# Designing a minibinder for a DUF2531 family protein

The target is a DUF2531 family protein from *Stenotrophomonas koreensis*.

Target sequence: MGMIGSWLLLAAVAAADTQWQPPPAELRGVWFQQDPEQLQCQRLLQARDPWEHEGSVLIGALWIDDRVLHNWADYGEGDIHQVVRSVQVSPTQWQLEVSVGIDTLPDLEQDSSFPLWLSLADGVLVWHEQTGQRYTRAWQRCSDLPPRPDGN

Starting binder sequence: DVEVLTEDEFKRRLSERFAPYVSTRAAKHNLARAARRFHHLFRHSNLSFDEIADENEAEIIAEIRA

Structure prediction before any mutation:
């Protein structure tokens, strides 16, 4: 009797715990790829309301919060990653396993996961994938996350 | 060891390849969405652009028309 009840509680907790993990807290913020003039970051920092015009000042950003890593596109679309597993291998290096949804949140059961390596050095976040072809991008931190319009 | 096509280059090539289907603003938006999806598939494979486009031609057209 207690074993069955405990098993059900563990199954419910396990399902919730194994569904998604938060991205590393050290990496949360708004990032842009390096630009000699930093114009995208300047536009965001100068915006009175970053959510006007469907969040157009965020286009091209890497948005990392406690739920997603989001390569921001028009209308808040783009590649939205959620973390299946996170291992910090050094003070500045993480090995993640992520699923990605294109213009939507990923589906844990339908979308396969892939390894994602993240490293932080001198204010530059290096995003590296090598599931097939080598894909590496460098990001520079712009700001903390602006508050969402209704707190979410 | 060759650097993967950028998202913008991939989108440009996709736009050229499927130009007959991209005549409206909605089709242009749908193409941009398809480009993000299939660029992700492209970089997670060992396939060339042409192989991705050929193998997924019907699905790409369907997405442009959605």
């Amino acid at each position: 009797m207690g074993m069955i009840g405990s098993w059900l509680l563990l199954a419910a907790v396990a399902a919730a715990d194994t569904q998604w993990q938060p991205p590393p807290a050290e990496l949360r913020g708004v990032w842009f790829q390096q630009d000699p003039e930093q114009l995208q970051c300047q536009r965001l920092l100068q915006a009175r309301d970053p959510w006007e015009h469907e969040g157009s000042v965020l286009i091209g950003a890497l948005w990392i919060d406690d739920r997603v890593l989001h390569n921001w596109a028009d209308y808040g679309e783009g590649d939205i990653h959620q973390v299946v597993r996170s291992v910090q291998v050094s003070p500045t290096q993480w090995q993640l396993e992520v699923s990605v949804g294109i213009d939507t949140l990923p589906d844990l059961e339908q979308d396969s996961s892939f390894p994602l390596w993240l490293s932080l050095a001198d204010g530059v976040l290096v995003w590296h994938e090598q599931t097939g072809q080598r894909y590496t991008r460098a990001w520079q931190r712009c700001s903390d996350l602006p508050p969402r319009p209704d707190g979410n | 060891d060759v650097e993967v096509l950028t998202e913008d280059e991939f989108k440009r090539r996709l736009s050229e390849r499927f130009a007959p289907y991209v005549s409206t603003r909605a089709a242009k938006h749908n193409l941009a969405r398809a480009a993000r999806r299939f660029h992700h598939l492209f970089r997670h494979s060992n396939l060339s652009f042409d192989e991705i486009a050929d193998e997924n031609e019907a699905e790409i057209i369907a997405e442009i028309r959605a």

All structures and changes in binding described here come from computation, and none from experiment.

## 1. What does R36V do in the binder's second helix?

The variant is predicted to bind worse than the starting design, which is our first reference. The mutation trades a long, positive side chain for a short, nonpolar one. Neither design can be placed reliably on the target, so contacts cannot explain the difference, and Arg36 stays.

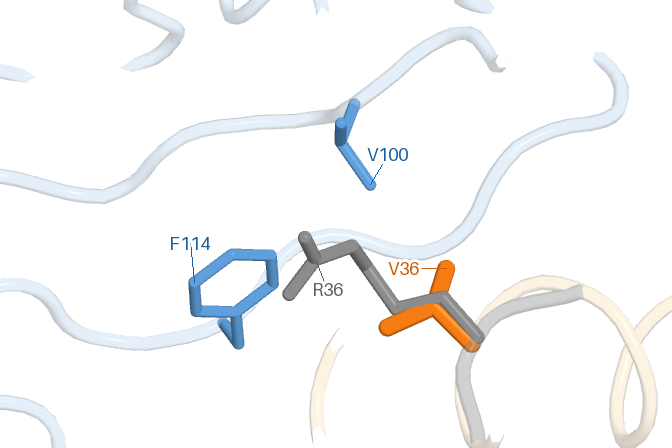
R36V near target Val100 and Phe114, with the old binder laid onto the new pose, the old side chain gray, the new one orange and target residues blue. Only one of the repeated predictions is pictured each time, with dashes for its possible hydrogen bonds; a bond that most other predictions lack is treated as absent in the text.

## 2. How does the binder respond to E7L/F42Y/R43Y?

Together these mutations are predicted to be harmful. They remove a negative charge from the first helix and put neighboring tyrosines in the second. The binding position remains uncertain, and no single mutation can be blamed. The starting design remains the reference.

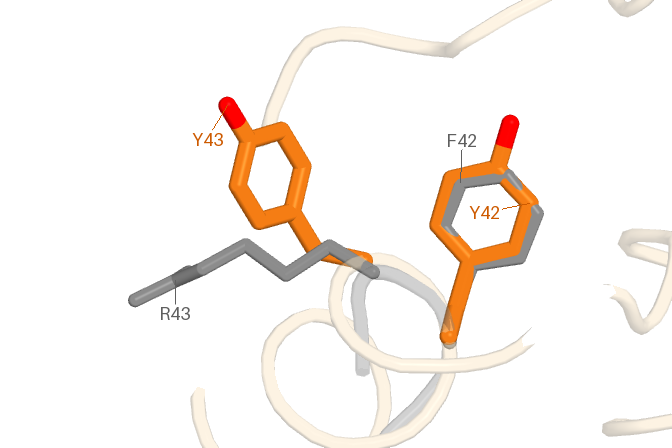
F42Y and R43Y, with the old binder laid onto the new pose and no target residue close enough to draw.

## 3. What happens with R43N?

This variant is inferior by the score and is dropped. Asparagine keeps binder position 43 polar but gives up arginine's reach and charge. Without a dependable model of either complex, we cannot tie the result to a contact.

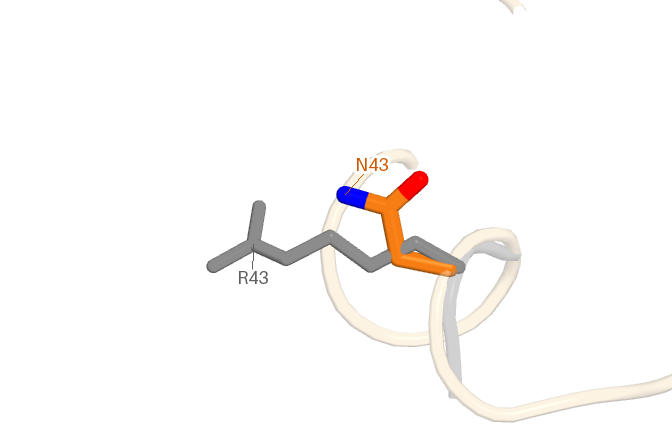
R43N, with the old binder laid onto the new pose and no target residue within drawing range.

## 4. What about R43P at the same position?

Binding is again predicted to be weaker, so the reference keeps Arg43. Proline removes the charge and lacks the backbone NH that helps hold a helix together. Either could matter, but the binder's placement is still too doubtful to say.

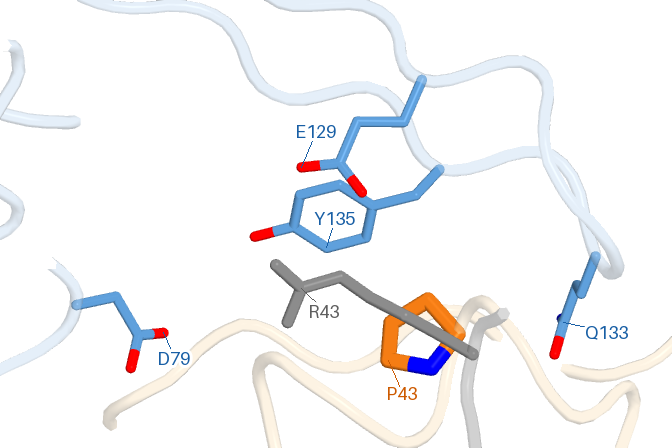
R43P with target Asp79, Glu129, Gln133 and Tyr135.

## 5. What is the effect of E7Q/A27E/H40F?

The variant is predicted to bind far more tightly and becomes the reference. For the first time, the binder has a well-defined position on the target. Gln7, in its first helix, hydrogen-bonds to target Asp79. In its second helix, Phe40 rests against target Val100 and Phe114, while Glu27 makes no lasting contact with the target.

Two of the mutations make chemical sense here. A neutral amide can donate a hydrogen bond to an aspartate that would repel glutamate, and phenylalanine suits a nonpolar patch on the target's strands better than the more polar histidine. Since all three arrive together, however, none can be given the credit.

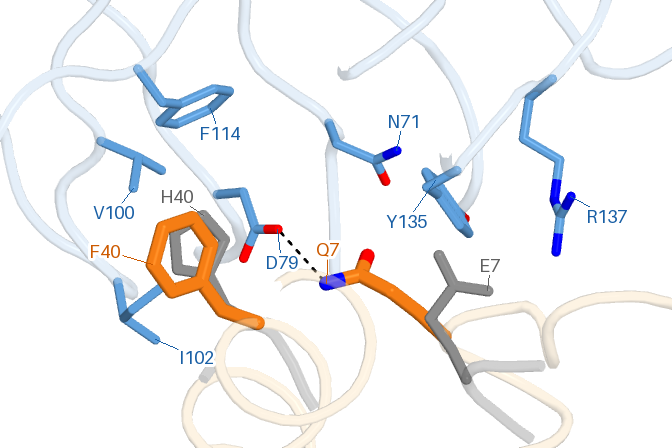
E7Q and H40F among target residues including Asp79, Val100 and Phe114.

## 6. How does R36V fare in the current reference?

It is predicted to be very harmful and is rejected. In the reference, binder Arg36 lies against target Ala73 and Gly78 and forms salt bridges with Glu77 and Asp103, all in loops. With valine, the model no longer settles on a binding position. A short, uncharged side chain probably cannot replace arginine's link to these acidic loops.

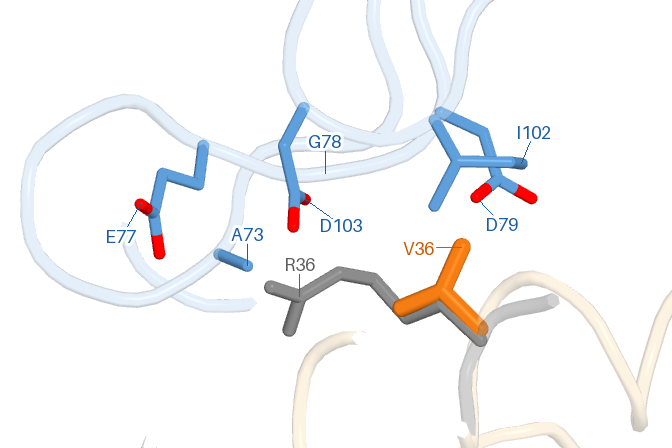
R36V laid onto the earlier design's pose, near target Ala73, Glu77, Gly78 and Asp103.

## 7. What does L5D do in the loop before the first helix?

The mutation is predicted to weaken binding, and Leu5 stays. Binder residue 5 makes a backbone hydrogen bond to target Arg137 with either side chain, so the contacts leave the loss unexplained. Aspartate gains no salt bridge with that arginine: being near an opposite charge does not guarantee a pairing.

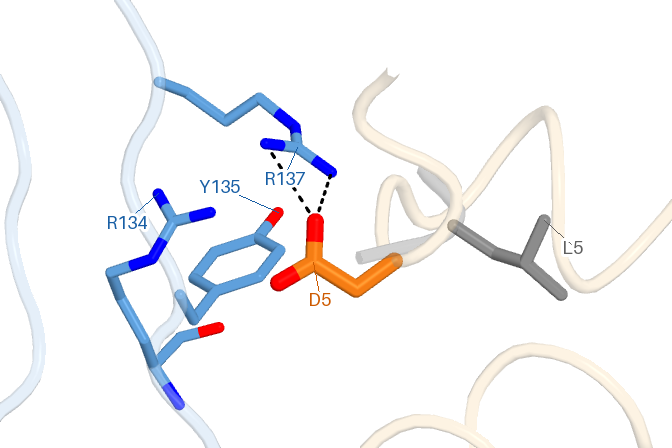
L5D beside target Arg134, Tyr135 and Arg137.

## 8. How does Q7F affect the design?

By the score, the variant is far inferior, and the reference is unchanged. Binder Gln7 hydrogen-bonds to target Asp79, which a phenylalanine side chain cannot do, and the variant's placement becomes unreliable. The likely lesson is that this spot calls for a polar partner rather than a nonpolar ring.

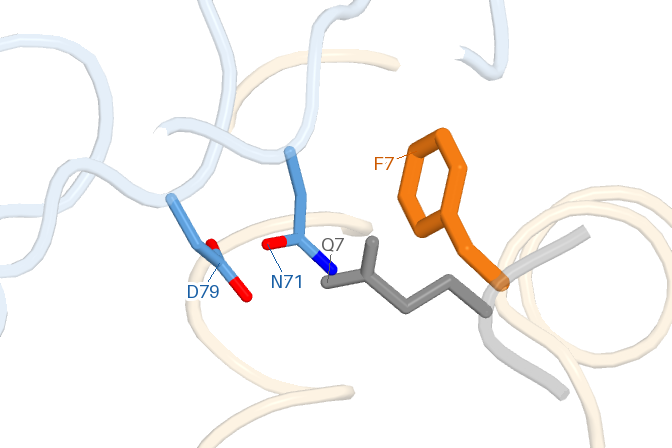
Q7F with target Asn71 and Asp79.

## 9. What comes of combining H29R/R36L/F40L?

This second-helix combination is predicted to bind worse and is not kept. At binder position 29, histidine's hydrogen bond to target Glu77 becomes an arginine salt bridge, with added packing against Tyr75. Leu36 still touches target Ala73 and Gly78 and adds Ile102, but loses the salt bridges to Glu77 and Asp103. Leu40 keeps target Val100 but no longer reaches Phe114. Elsewhere, binder Lys11 gains a salt bridge with target Asp74.

The complex stays well defined without Arg36, perhaps because the new charge pairs partly compensate. The lost contacts at positions 36 and 40 may outweigh the gains, but this trial cannot separate their effects.

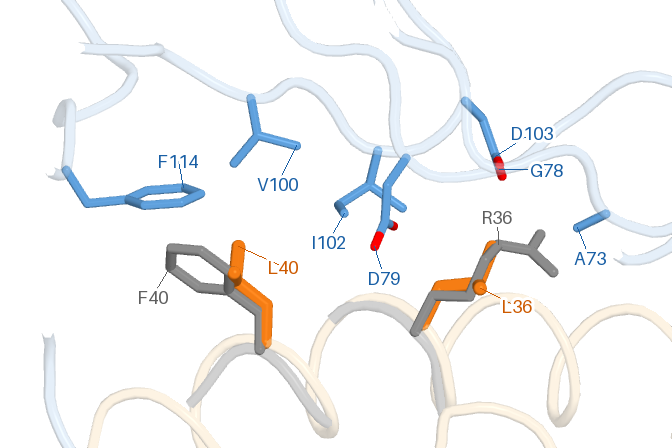
R36L and F40L among target residues including Ala73, Gly78, Val100, Ile102 and Phe114.

## 10. What does L47M do in the loop after the second helix?

The mutation is predicted to be helpful, and the reference now carries Met47. Both leucine and methionine at this binder position make a backbone hydrogen bond to target Gln133, while binder Ser45 loses its backbone-to-backbone bond with that residue. These contacts do not account for the gain. The more flexible methionine may let the loop sit more comfortably, but that is a guess.

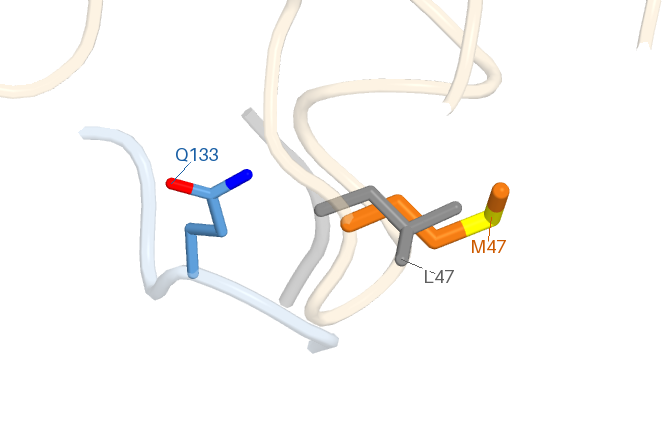
L47M next to target Gln133.

## 11. How does R43N fare in the current reference?

The variant is predicted to bind much more weakly and is discarded. Binder Arg43 forms salt bridges with Asp79 and Glu129 on the target's strands, lies along Glu129 and Tyr135, and shares a backbone-to-backbone hydrogen bond with Gln133. With asparagine, no reliable binding position emerges. Length and positive charge probably both matter here, consistent with the earlier losses for asparagine, proline and the combination containing tyrosine.

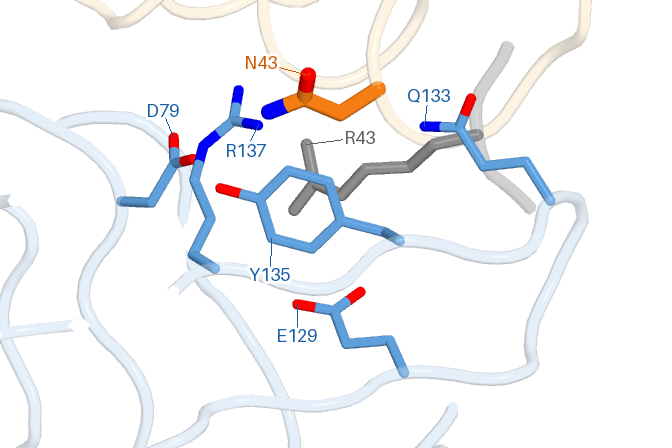
R43N with target Asp79, Glu129, Gln133, Tyr135 and Arg137.

## 12. What follows from F42A in the second helix?

A large loss of binding is predicted, so Phe42 stays. This binder residue leans against target Gln133 and also makes a backbone hydrogen bond to it. Alanine could in principle make that bond, yet the binder's placement becomes uncertain. This suggests that the ring matters, either by covering Gln133 or by supporting the binder's own fold.

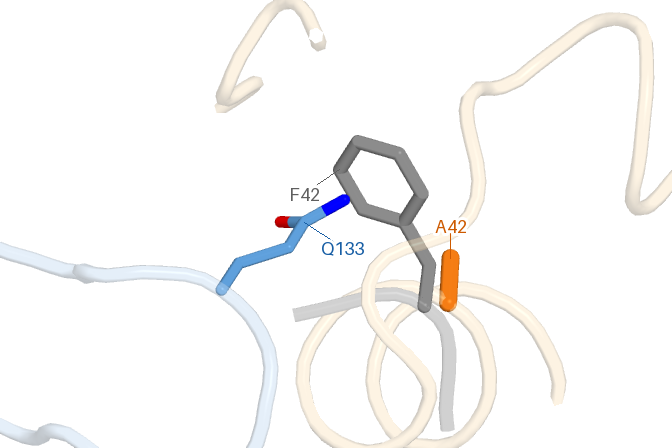
F42A beside target Gln133.

## 13. How does the design respond to Q7M?

Methionine is predicted to be very harmful, and the reference keeps Gln7. The hydrogen bond to target Asp79 disappears, and Met7 finds no consistent partner on the target. The start of the binder gains contacts: Asp1 and Glu3 form salt bridges with target Arg134 and Arg137, respectively, and Leu5 makes a backbone hydrogen bond to Arg137. These do not make up the loss.

Methionine is close to glutamine in size, so this result and Q7F together point to the amide's hydrogen bonding as the useful feature.

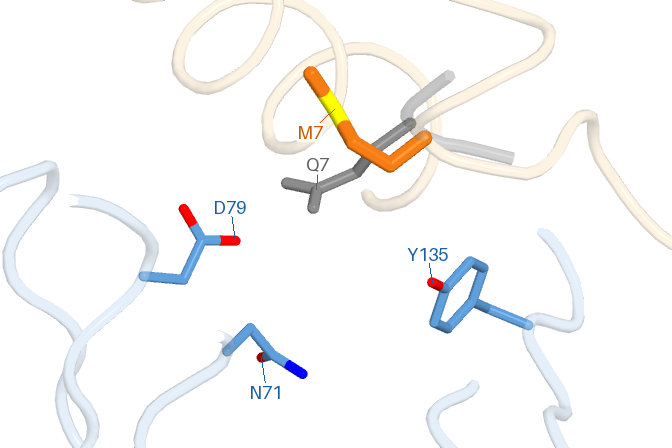
Q7M with target Asn71, Asp79 and Tyr135.

## 14. What happens with R36I?

The variant is predicted to bind far worse and is set aside. Isoleucine is larger than valine, but it likewise cannot form binder Arg36's salt bridges with target Glu77 and Asp103. The model again fails to place the binder with confidence, suggesting that extra nonpolar bulk is no substitute for charge.

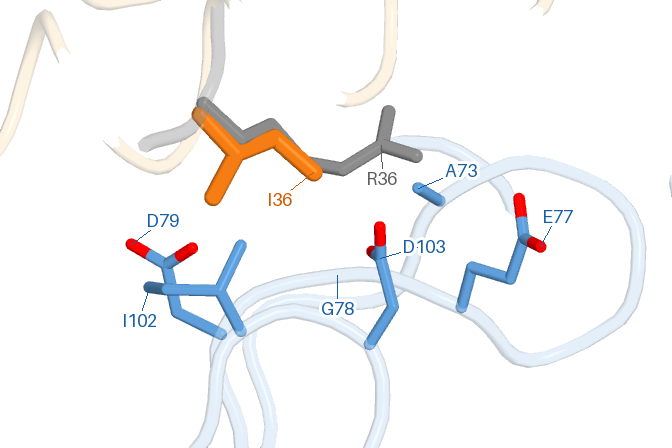
R36I laid onto the earlier design's pose, near target Ala73, Glu77, Gly78 and Asp103.

## 15. And what happens with R36M?

This variant is also far inferior by the score, leaving Arg36 in the reference. Methionine resembles the long, flexible stem that arginine lays against target Ala73 and Gly78, and it suits helices better than valine or isoleucine. Even so, the binding position becomes uncertain. The missing positive tip, which pairs with target Glu77 and Asp103, is the simplest explanation across these substitutions.

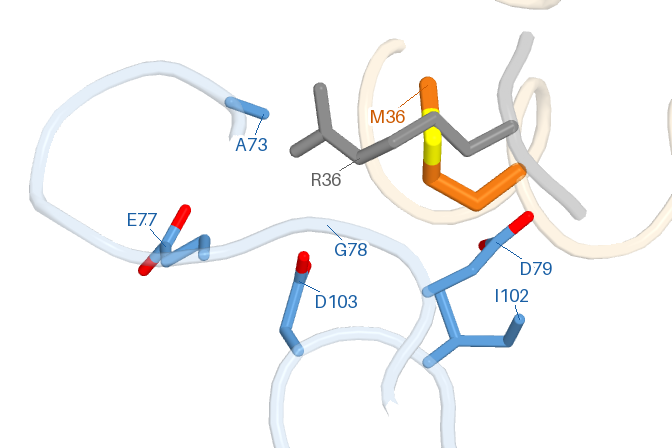
R36M near target Ala73, Glu77, Gly78 and Asp103.

## 16. What does S45L do just beyond the second helix?

Much weaker binding is predicted, and Ser45 is retained. In the reference, this binder loop residue still has a backbone hydrogen bond to target Gln133. Leucine loses it and only grazes target Gly132. Binder Asn46 now rests against target Gly132 and Gln133, while binder His44 loses its packing with target Thr131. The bulkier side chain appears to shift how this stretch meets the target's loop.

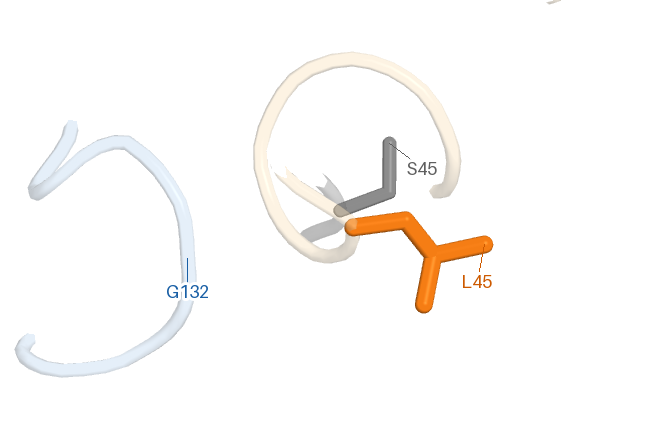
S45L next to target Gly132.

## 17. What is the effect of E63R in the third helix?

The variant is predicted to bind better and becomes the reference. Neither glutamate nor arginine at binder position 63 keeps in contact with the target, so no direct interaction explains the gain. Reversing the charge might help the binder approach an acidic surface, or might steady its own helix, but neither idea is tested.

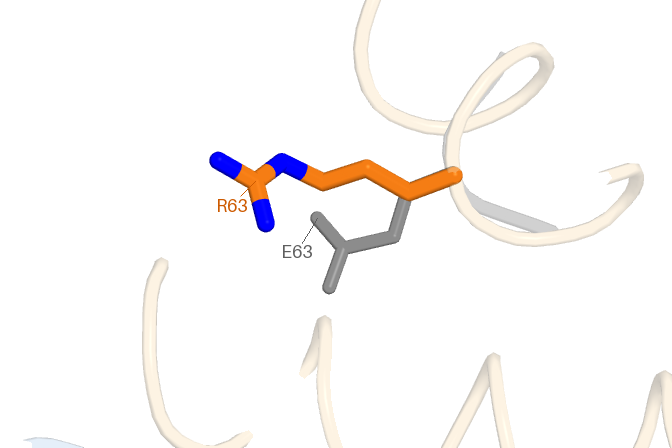
E63R, with no target residue near enough to draw.

## 18. How does the binder fare with R33A/H39Y/H44R?

These second-helix mutations are together predicted to be very harmful, and none is carried forward. In the reference, binder Arg33 forms salt bridges with target Glu77 and Asp103, and binder His39 sits against target Tyr135. Binder His44 touches target Phe114 and Thr131 and hydrogen-bonds to Glu129.

The variant has no dependable binding position. Alanine cannot make the salt bridges, and the larger residues may fit the histidine sites poorly, but their separate contributions are unknown.

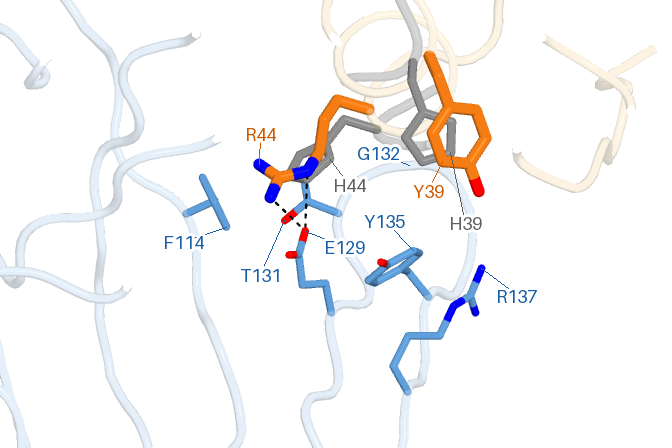
H39Y and H44R among target residues including Phe114, Glu129, Thr131 and Tyr135.

## 19. What does R36V do with Met47 and Arg63 present?

Once more, the variant is predicted to bind far more weakly, and the reference stands. Valine cannot keep binder Arg36's salt bridges to target Glu77 and Asp103, and the binder's placement again becomes doubtful. The gains at positions 47 and 63 do not seem to relieve the need for this arginine.

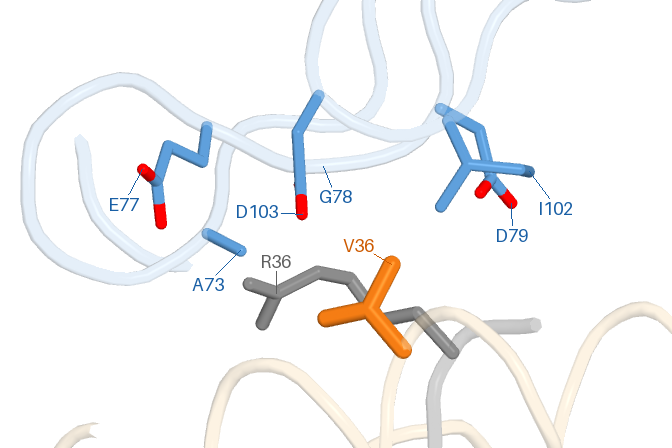
R36V with target Ala73, Glu77, Gly78 and Asp103.

## What does this target want from a binder?

The best design carries E7Q/A27E/H40F/L47M/E63R. It has a confidently modelled interface and is predicted to bind far better than the starting design.

Final binder sequence: DVEVLTQDEFKRRLSERFAPYVSTRAEKHNLARAARRFHFLFRHSNMSFDEIADENEAEIIARIRA

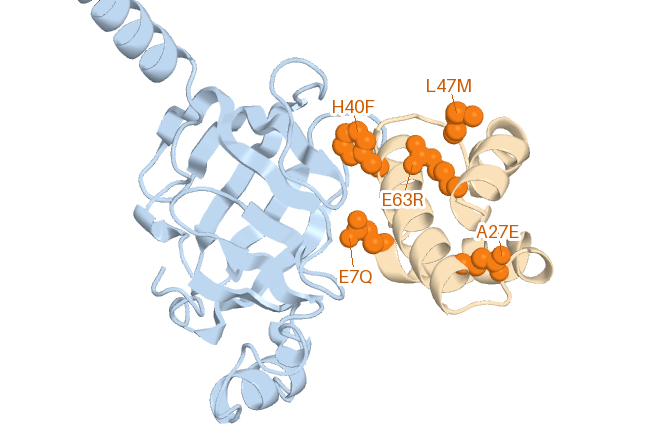
The whole final complex, with the target pale blue, the binder pale orange and side chains that differ from the start as orange spheres.

The predictions favor a second helix that offers long, positive side chains to the target's acidic residues. Binder Arg33 and Arg36 pair with target Glu77 and Asp103, and binder Arg43 pairs with target Asp79 and Glu129. Single mutations support Arg36 and Arg43, whereas Arg33 is changed only in combination. Asp79 also appears to prefer a neutral hydrogen-bond donor, glutamine, at binder position 7.

Around these polar contacts, the models favor aromatic packing: binder Phe40 against target Val100 and Phe114, and binder Phe42 against target Gln133. Only the latter is tested alone. Binder His29, His39 and His44 meet target Tyr75, Tyr135 and Phe114, respectively, with His29 and His44 also hydrogen-bonding to Glu77 and Glu129. Binder Val4, Thr6 and Arg37 add packing, though their preferences are untested.

Target Gln133 also takes backbone hydrogen bonds from binder positions 42, 43, 45 and 47, and the small Ser45 seems to preserve that fit. Met47 and Arg63 are favored for reasons the contacts do not reveal.

The predictions advise against nonpolar side chains at binder positions 7 and 36, losing the arginine at 43, trimming the ring at 42, a bulky leucine at 45 and aspartate at 5.